# Design review: a nanobody against a Bacteroidota DUF1579 domain-containing protein

Target sequence: MKTKTQLLLILLLLSMSRSTFAQNQPSQPDMQAMMANMMPGQVQAMMAKSVGDWKADITMWMDPSQPASKTTAKVRNDMMMDGRYLSTKYTGTMMGKPFEGMGLMAYNNATKMFYSSWVDNMSTGMSQLSGTWKDENKSIELRGVTNDPMSGKDMMMRQVLTFQNDNTQLMEMYMTMNGQEMKTMEIKMTR

Starting nanobody (VHH): EVQLVESGGGLVRAGGSLRLSCAASLRTANYGNISLGWFRQDPGKEREFVAAIPYSGDDTSYPDSVKGRFTISKDNARNAVYLQMNNLKPEDTAVYYCAVIYAANSPFNLFAYWGQGTQVTVSS

In silico complex, binder last:
């Protein structure tokens, strides 16, 4: 039974492949568009403007009903894999101990979507956000879900990254808690 | 819900000692990801970190301003946390808050539940 099904699928794939190849050759403009989507483009070039060392001034609303807490960190940004991905490394101090965090950002040229992942030494999980331009070439809006470690329930996250100029950036984080969205963190990046 | 009740504050002369206590009513599915701690705050200022200890561990932490003078300890069976404050200085005068601290899986997202605070006043 599996052997007949596998043979049929292989024959279908071969038939589709040969038929498509024989009848539908891509034009030169179709080939260039496909190649351009695989290569770093204007968005990756924009992301590459962030390469270098930065100071982060961090504001945290640990309790939205209370005044914020502040700290600082050093940040190193690098482009990876022939200019395709932006890596971010934070180092600093959190509650008297060394802090380390790492982020990775991607933009898919074909789908026009941003992706961002984060890990640090304060937890054991990974956050993953995705989204689009909020204001093209000026700000990105990303959304995702994390788990509230106290309740075990999902929390919705919204992050806004604003490229204010070549030497300043603003990152804002919002979380939905008990049906209300609240600002929980802000990072001012300068160099 | 988390409820935290601090006690042991008061008036003390410089060089003296106080021991703060915090009784916590705490239920979570995830005790491995929380810390117990103490913060302090002067009116009109930001809340300042003073001490922390993981719920599931004994690796304490302190800022330089109190290291060597303050000691945090805990009793997980009673959901209690303590702060022994020695060699107190006038600049230690503040409202002291017990805290349960946890991190969301995202950049710099620390959260806390606080008690109502206990006043510590250190006179010269």
């Amino acid at each position: 039974m599996k052997t007949k099904t596998q043979l049929l699928l292989i024959l279908l794939l071969l038939s589709m492949s040969r038929s498509t190849f024989a009848q539908n050759q891509p034009s030169q403009p179709d080939m260039q568009a496909m190649m351009a989507n695989m290569m770093p483009g204007q968005v990756q070039a924009m992301m590459a403007k962030s390469v270098g060392d930065w100071k982060a001034d961090i504001t945290m609303w640990m309790d939205p009903s209370q005044p914020a807490s502040k700290t600082t960190a050093k940040v190193r940004n690098d482009m990876m894999m022939d200019g395709r991905y932006l890596s971010t490394k934070y180092t600093g101090t959190m509650m008297g101990k060394p802090f380390e965090g790492m982020g990775l950002m991607a933009y898919n040229n074909a789908t026009k979507m941003f992706y961002s992942s984060w890990v640090d030494n304060m937890s054991t999980g990974m956050s993953q956000l995705s989204g689009t331009w909020k204001d093209e070439n000026k700000s990105i809006e990303l959304r995702g879900v994390t788990n509230d470690p106290m309740s075990g329930k999902d929390m919705m996250m919204r992050q806004v990254l604003t490229f204010q100029n070549d030497n300043t950036q603003l990152m804002e984080m919002y979380m939905t808690m008990n049906g209300q969205e609240m600002k929980t963190m802000e990072i001012k990046m300068t160099r | 819900e988390v409820q935290l009740v601090e006690s042991g504050g008061g008036l003390v002369r410089a060089g003296g000692s106080l021991r703060l206590s915090c009784a916590a009513s705490l239920r979570t599915a995830n005790y491995g990801n929380i810390s117990l701690g103490w913060f302090r705050q002067d009116p009109g200022k930001e809340r300042e970190f003073v001490a922390a200890i993981p719920y599931s561990g004994d690796d304490t932490s302190y800022p330089d301003s109190v290291k060597g003078r303050f000691t945090i300890s805990k009793d997980n069976a009673r959901n209690a946390v303590y702060l022994q404050m020695n060699n107190l200085k006038p600049e230690d005068t503040a409202v002291y808050y017990c805290a349960v601290i946890y991190a969301a899986n995202s950049p710099f997202n620390l959260f806390a539940y606080w008690g109502q605070g206990t006043q510590v006043t250190v006179s010269s």

The site was a methionine-rich surface of strands and loops. Binder CDR3 lay across target strand residues including I58, M60, F99, W118 and M175, and reached loop residues M62 and M150. Binder CDR1 also met target M150, while CDR2 and the framework formed salt bridges with target K97 and K70, respectively.

Every structure and outcome here is a computed prediction, not a laboratory measurement. Numbering is sequential along each chain, with no antibody scheme. All edits are to the binder, and each candidate was compared with the baseline, the best design up to that point.

## CDR3 along the target's strands and M62 loop

The first candidate was N109Q. Binder N109 had rested on target M175 and hydrogen-bonded to T184. Introduced into this binder, the edit was a predicted improvement for binding. Q109 kept those contacts, reached target M185 and added a hydrogen bond to the T184 backbone, probably because its extra methylene carried the amide farther. N109Q became the baseline.

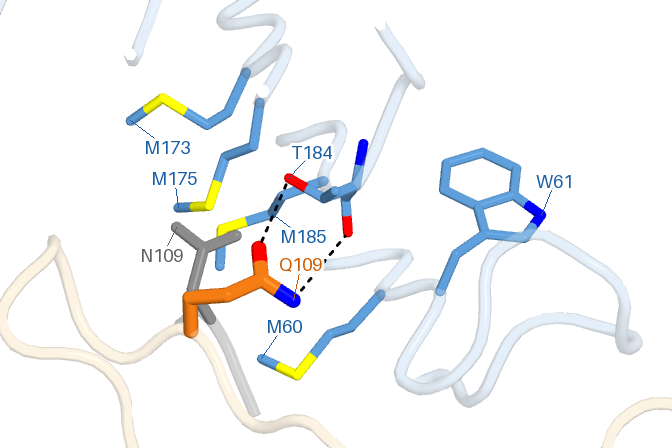
N109Q near target M175, T184 and M185, with the old side chain gray, the new one orange and target residues blue. Here and below, any dashes link polar atoms that lie close in one sampled model; only those that persist from model to model count as bonds in the text.

Next came A103T+A112K. Binder A103 had touched target M122, while A112 sat against M62, bonded backbone to backbone. The pair pushed predicted binding sharply downward and was dropped. T103 still met M122, but K112 had no stable contact. A long, charged side chain may fit poorly beside M62, though the edits were not separated.

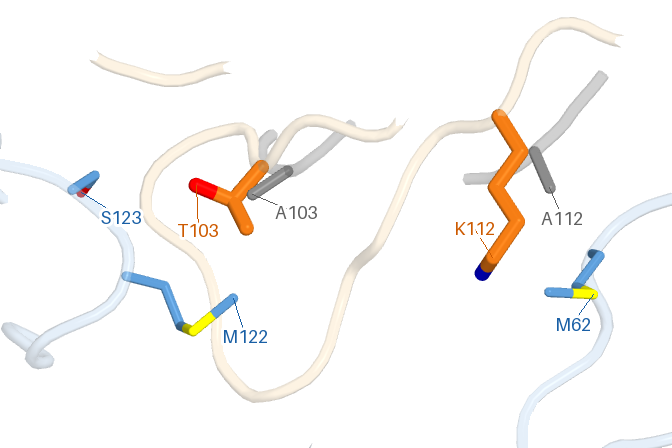
A103T+A112K with target M62, M122 and S123.

In N105G+P107F, binder N105 had hydrogen-bonded to target S123 and T146, and P107 had lain against W118 and M173. Predicted binding came out about equal to the baseline, which stayed. G105 bonded to S123 through its backbone, and F107 reached target I58, M60, M94 and F99 as binder F108 met M171 and M173. The loop seemed to trade one hydrophobic arrangement for another.

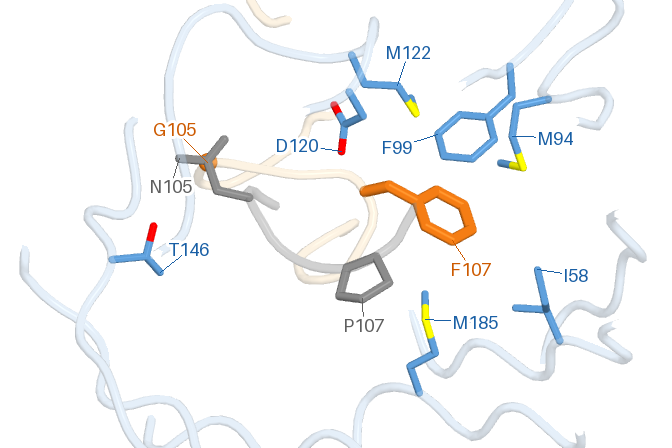
N105G+P107F, the old binder laid onto the new pose, with target I58, M94, F99 and D120.

A112L changed only the alanine beside target M62. This variant was predicted to bind far worse and was discarded. L112 retained both the packing and the backbone bond, but the pose shifted, and binder T28 and I34 left target M150. There was probably too little room here for even an uncharged larger side chain.

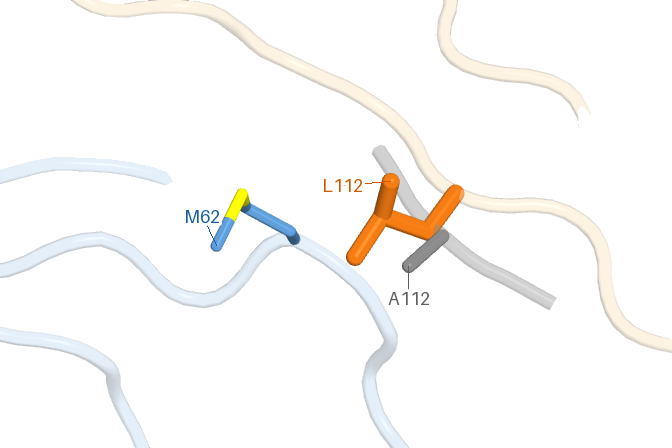
A112L beside target M62.

S106A+L110T altered a serine lying on target T146 and M157 and a leucine nestled among M60, M62, M94, M95 and M122. The binder was expected to bind as before, and the baseline stood. Both new residues only grazed the target. Hydrogen bonds gained elsewhere, including binder N105 to target S127, may have compensated.

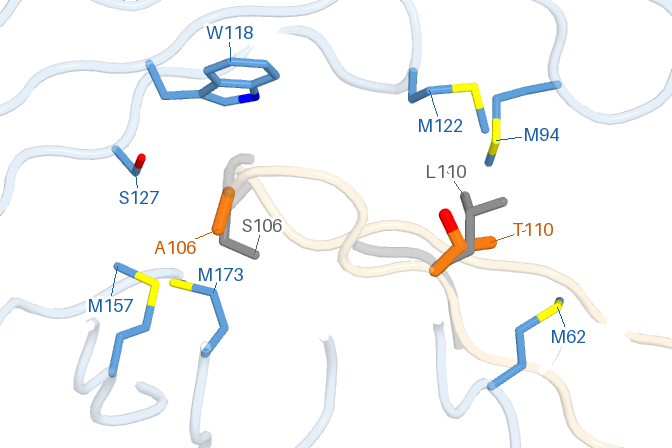
S106A+L110T with target M62, M94, W118 and M157.

Q109W replaced the glutamine that hydrogen-bonded to target T184 and lay against M175 and M185. Predicted affinity declined steeply, so Q109 stayed. The tryptophan touched target M173, M175 and T184 but made no hydrogen bond, and binder F108 lost its backbone bond to target D120. Hydrophobic bulk apparently could not replace a flexible amide.

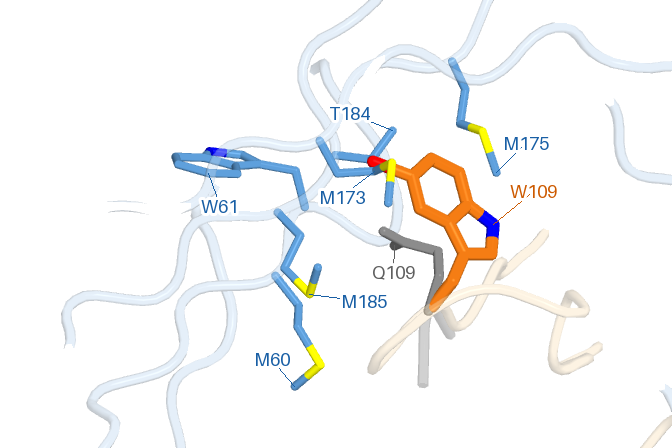
Q109W with target M173, M175, T184 and M185.

## CDR1, CDR3 and the methionines around them

In I101F+S106W, binder I101 had contacted target M62 and M95, and S106 had contacted T146 and M157. The pair was neutral for predicted binding and was not kept. F101 met the same methionines, while W106 lay on M157 and M173. Flexible methionines probably accommodated the rings without rewarding them.

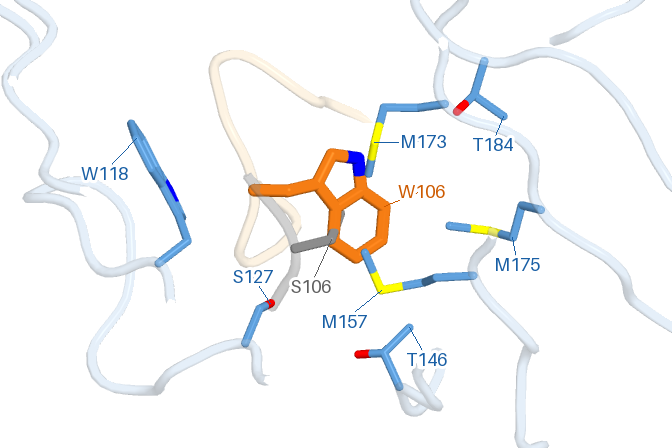
S106W with target T146, M157 and M173.

T28L+A103S changed binder residues that rested on target M150 and M122, respectively. These edits moved predicted binding essentially nowhere, leaving the baseline in place. L28 still met M150, whereas S103 only brushed M122 and its neighbors. Extra hydrophobicity at 28 seemed to offer little, at least in this pairing.

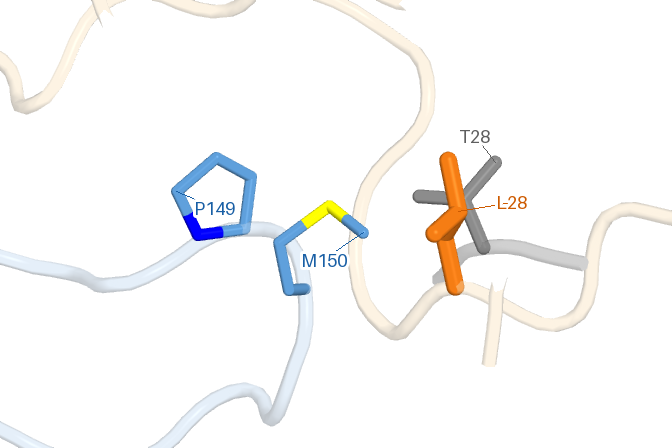
T28L with target P149 and M150.

Y102L+F111H removed two aromatics: binder Y102 had covered target P149 and M150, and F111 had touched M155 and M175. Predicted binding came out far weaker than for the baseline, and the pair was rejected. No reliable pose emerged, so contacts could not explain the loss. A polar histidine among methionines was one possible cause, but neither edit was isolated.

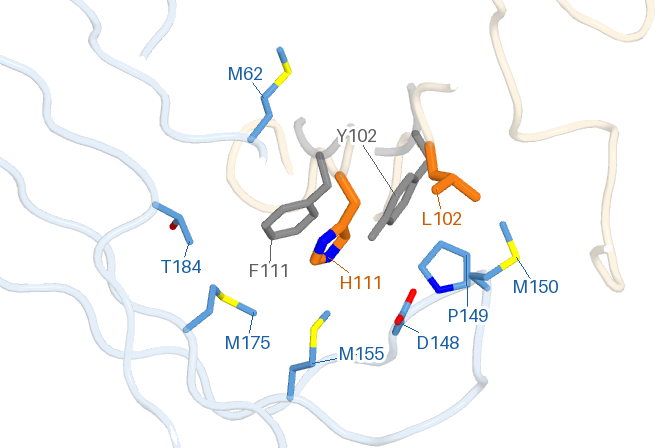
Y102L+F111H with target P149, M150, M155 and M175.

In A104L+F111L, binder A104 had only skimmed the target around T146 and P149, while F111 lay on M155 and M175. The variant was predicted to bind about as well and was not adopted. L104 took over those methionines, and L111 turned to target M62 and M177. The leucines seemed to share the ring's packing role.

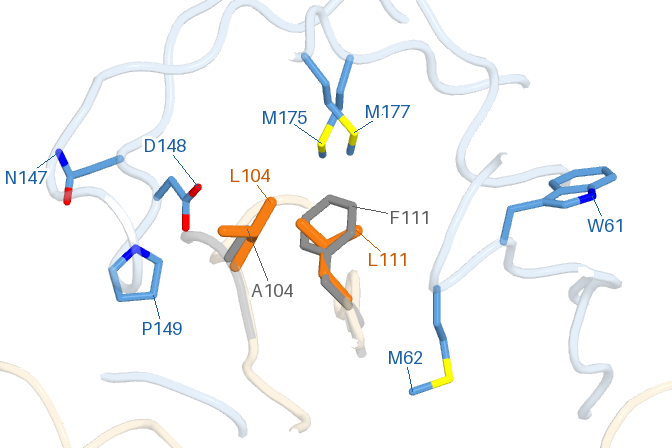
A104L+F111L with target M62, P149, M175 and M177.

F108Q+L110D made two hydrophobic residues polar. Binder F108 had occupied a pocket including target I58, Y90, M94, F99 and I187, with L110 in the adjoining methionine cluster. The binder was now expected to bind far less readily, and the edits were dropped. The complex could not be modelled with confidence. Burying an amide and a charge there would probably be costly, though their separate effects remained unknown.

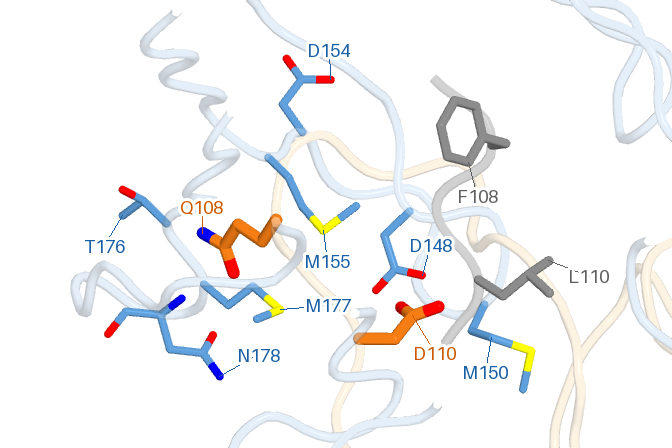
F108Q+L110D laid onto the earlier design's pose, with target D148, M150, M155 and M177.

## CDR2, CDR3 and the target's D148–M150 loop

Y102E+A112G changed the tyrosine over target P149 and M150 and the alanine against M62. Predicted affinity held steady, and the baseline was unchanged. E102 kept the packing and hydrogen-bonded to the M150 backbone, perhaps offsetting repulsion from nearby target D148. G112 preserved the backbone bond to M62, suggesting that the methyl group was dispensable.

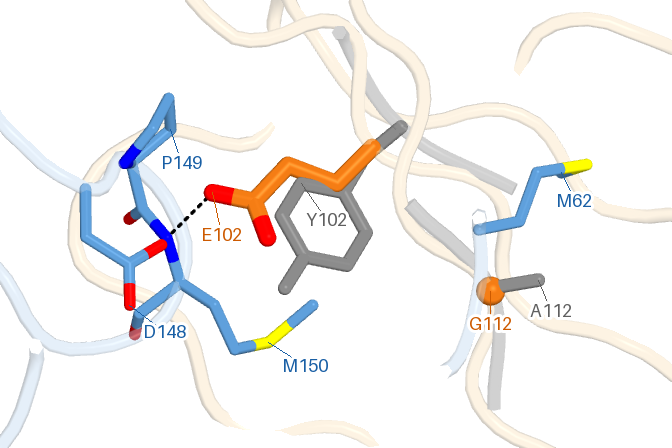
Y102E+A112G with target M62, D148, P149 and M150.

In S56V+S106G, binder S56 in CDR2 had made no lasting contact, while S106 had touched target T146 and M157. Together the edits improved predicted binding and entered the baseline. V56 likewise had no steady partner. G106 formed a backbone hydrogen bond to target W118, and binder N105 settled onto M126 and S127. Glycine may have let the loop sit closer, but a contribution from V56 could not be excluded.

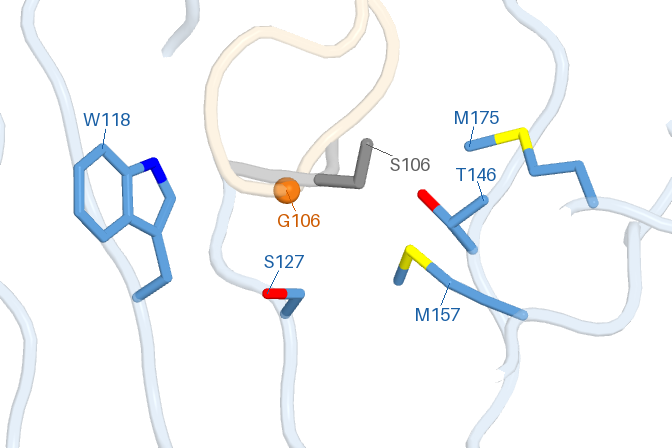
S106G with target W118, S127, T146 and M157.

Y102R+F111L followed. Binder Y102 had rested on target P149 and M150, and F111 now on M62, M175 and T184. The pair pushed predicted binding upward and was carried forward. R102 kept the packing and added a salt bridge to target D148, L111 held M175, and binder N30 bonded to the P149 and M150 backbones. The salt bridge was a plausible contributor, although it was never tested alone and glutamate had been tolerated here.

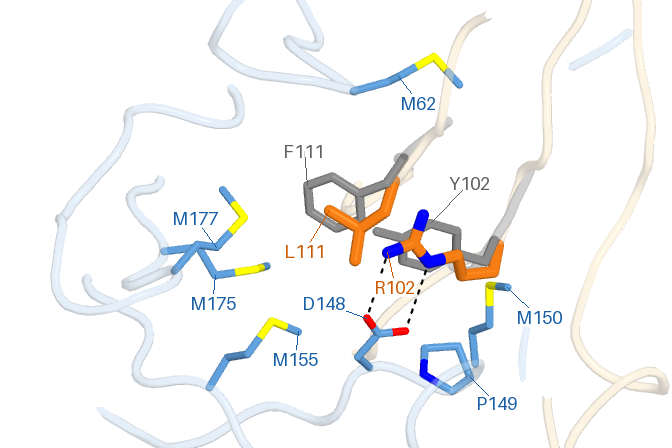
Y102R+F111L with target D148, P149, M150 and M175.

L111V shortened the leucine lying on target M175. Predicted binding came out far weaker than for the baseline, so L111 remained. V111 lost M175 and only grazed M62, and binder N30 lost its bonds to the P149–M150 backbone. The short, β-branched valine probably lacked the reach of leucine or phenylalanine.

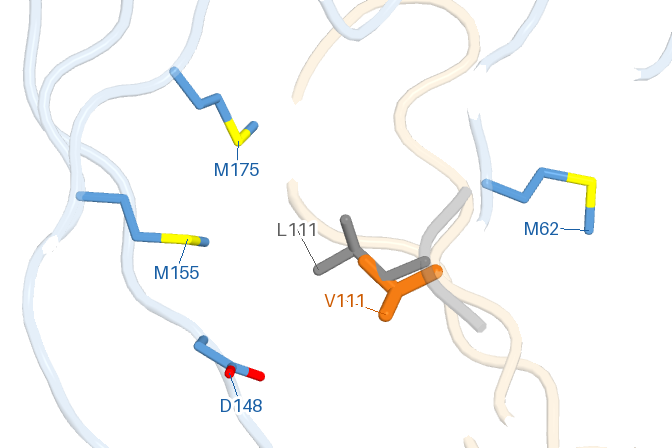
L111V with target M62, M155 and M175.

## The whole interface

The best design carried S56V+Y102R+S106G+N109Q+F111L. It was predicted to bind far better than the start, with a confidently modelled interface.

Final nanobody: EVQLVESGGGLVRAGGSLRLSCAASLRTANYGNISLGWFRQDPGKEREFVAAIPYVGDDTSYPDSVKGRFTISKDNARNAVYLQMNNLKPEDTAVYYCAVIRAANGPFQLLAYWGQGTQVTVSS

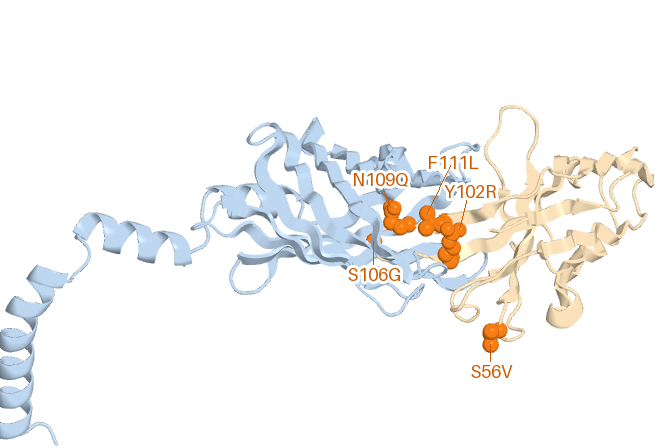
The final complex, with the target pale blue, the binder pale orange and side chains that differ from the start as orange spheres.

The predictions favored a hydrophobic CDR3 center held by well-placed hydrogen bonds. Binder F108 filled the target pocket around I58 and F99, and L110 sat among methionines. Threonine was tolerated at 110, but making both residues strongly polar was not. Position 109 favored glutamine bonding to target T184, 111 a hydrophobic side chain longer than valine, and 112 alanine or glycine with its backbone paired to target M62.

In paired edits, the predictions also favored arginine at binder 102 beside target D148 and glycine at 106 beside W118. The salt bridges from binder E46 and D59 to target K70 and K97 were present in the final design but never edited. The changes to avoid were bulk at 112, tryptophan at 109, valine at 111, and the pairs Y102L+F111H and F108Q+L110D.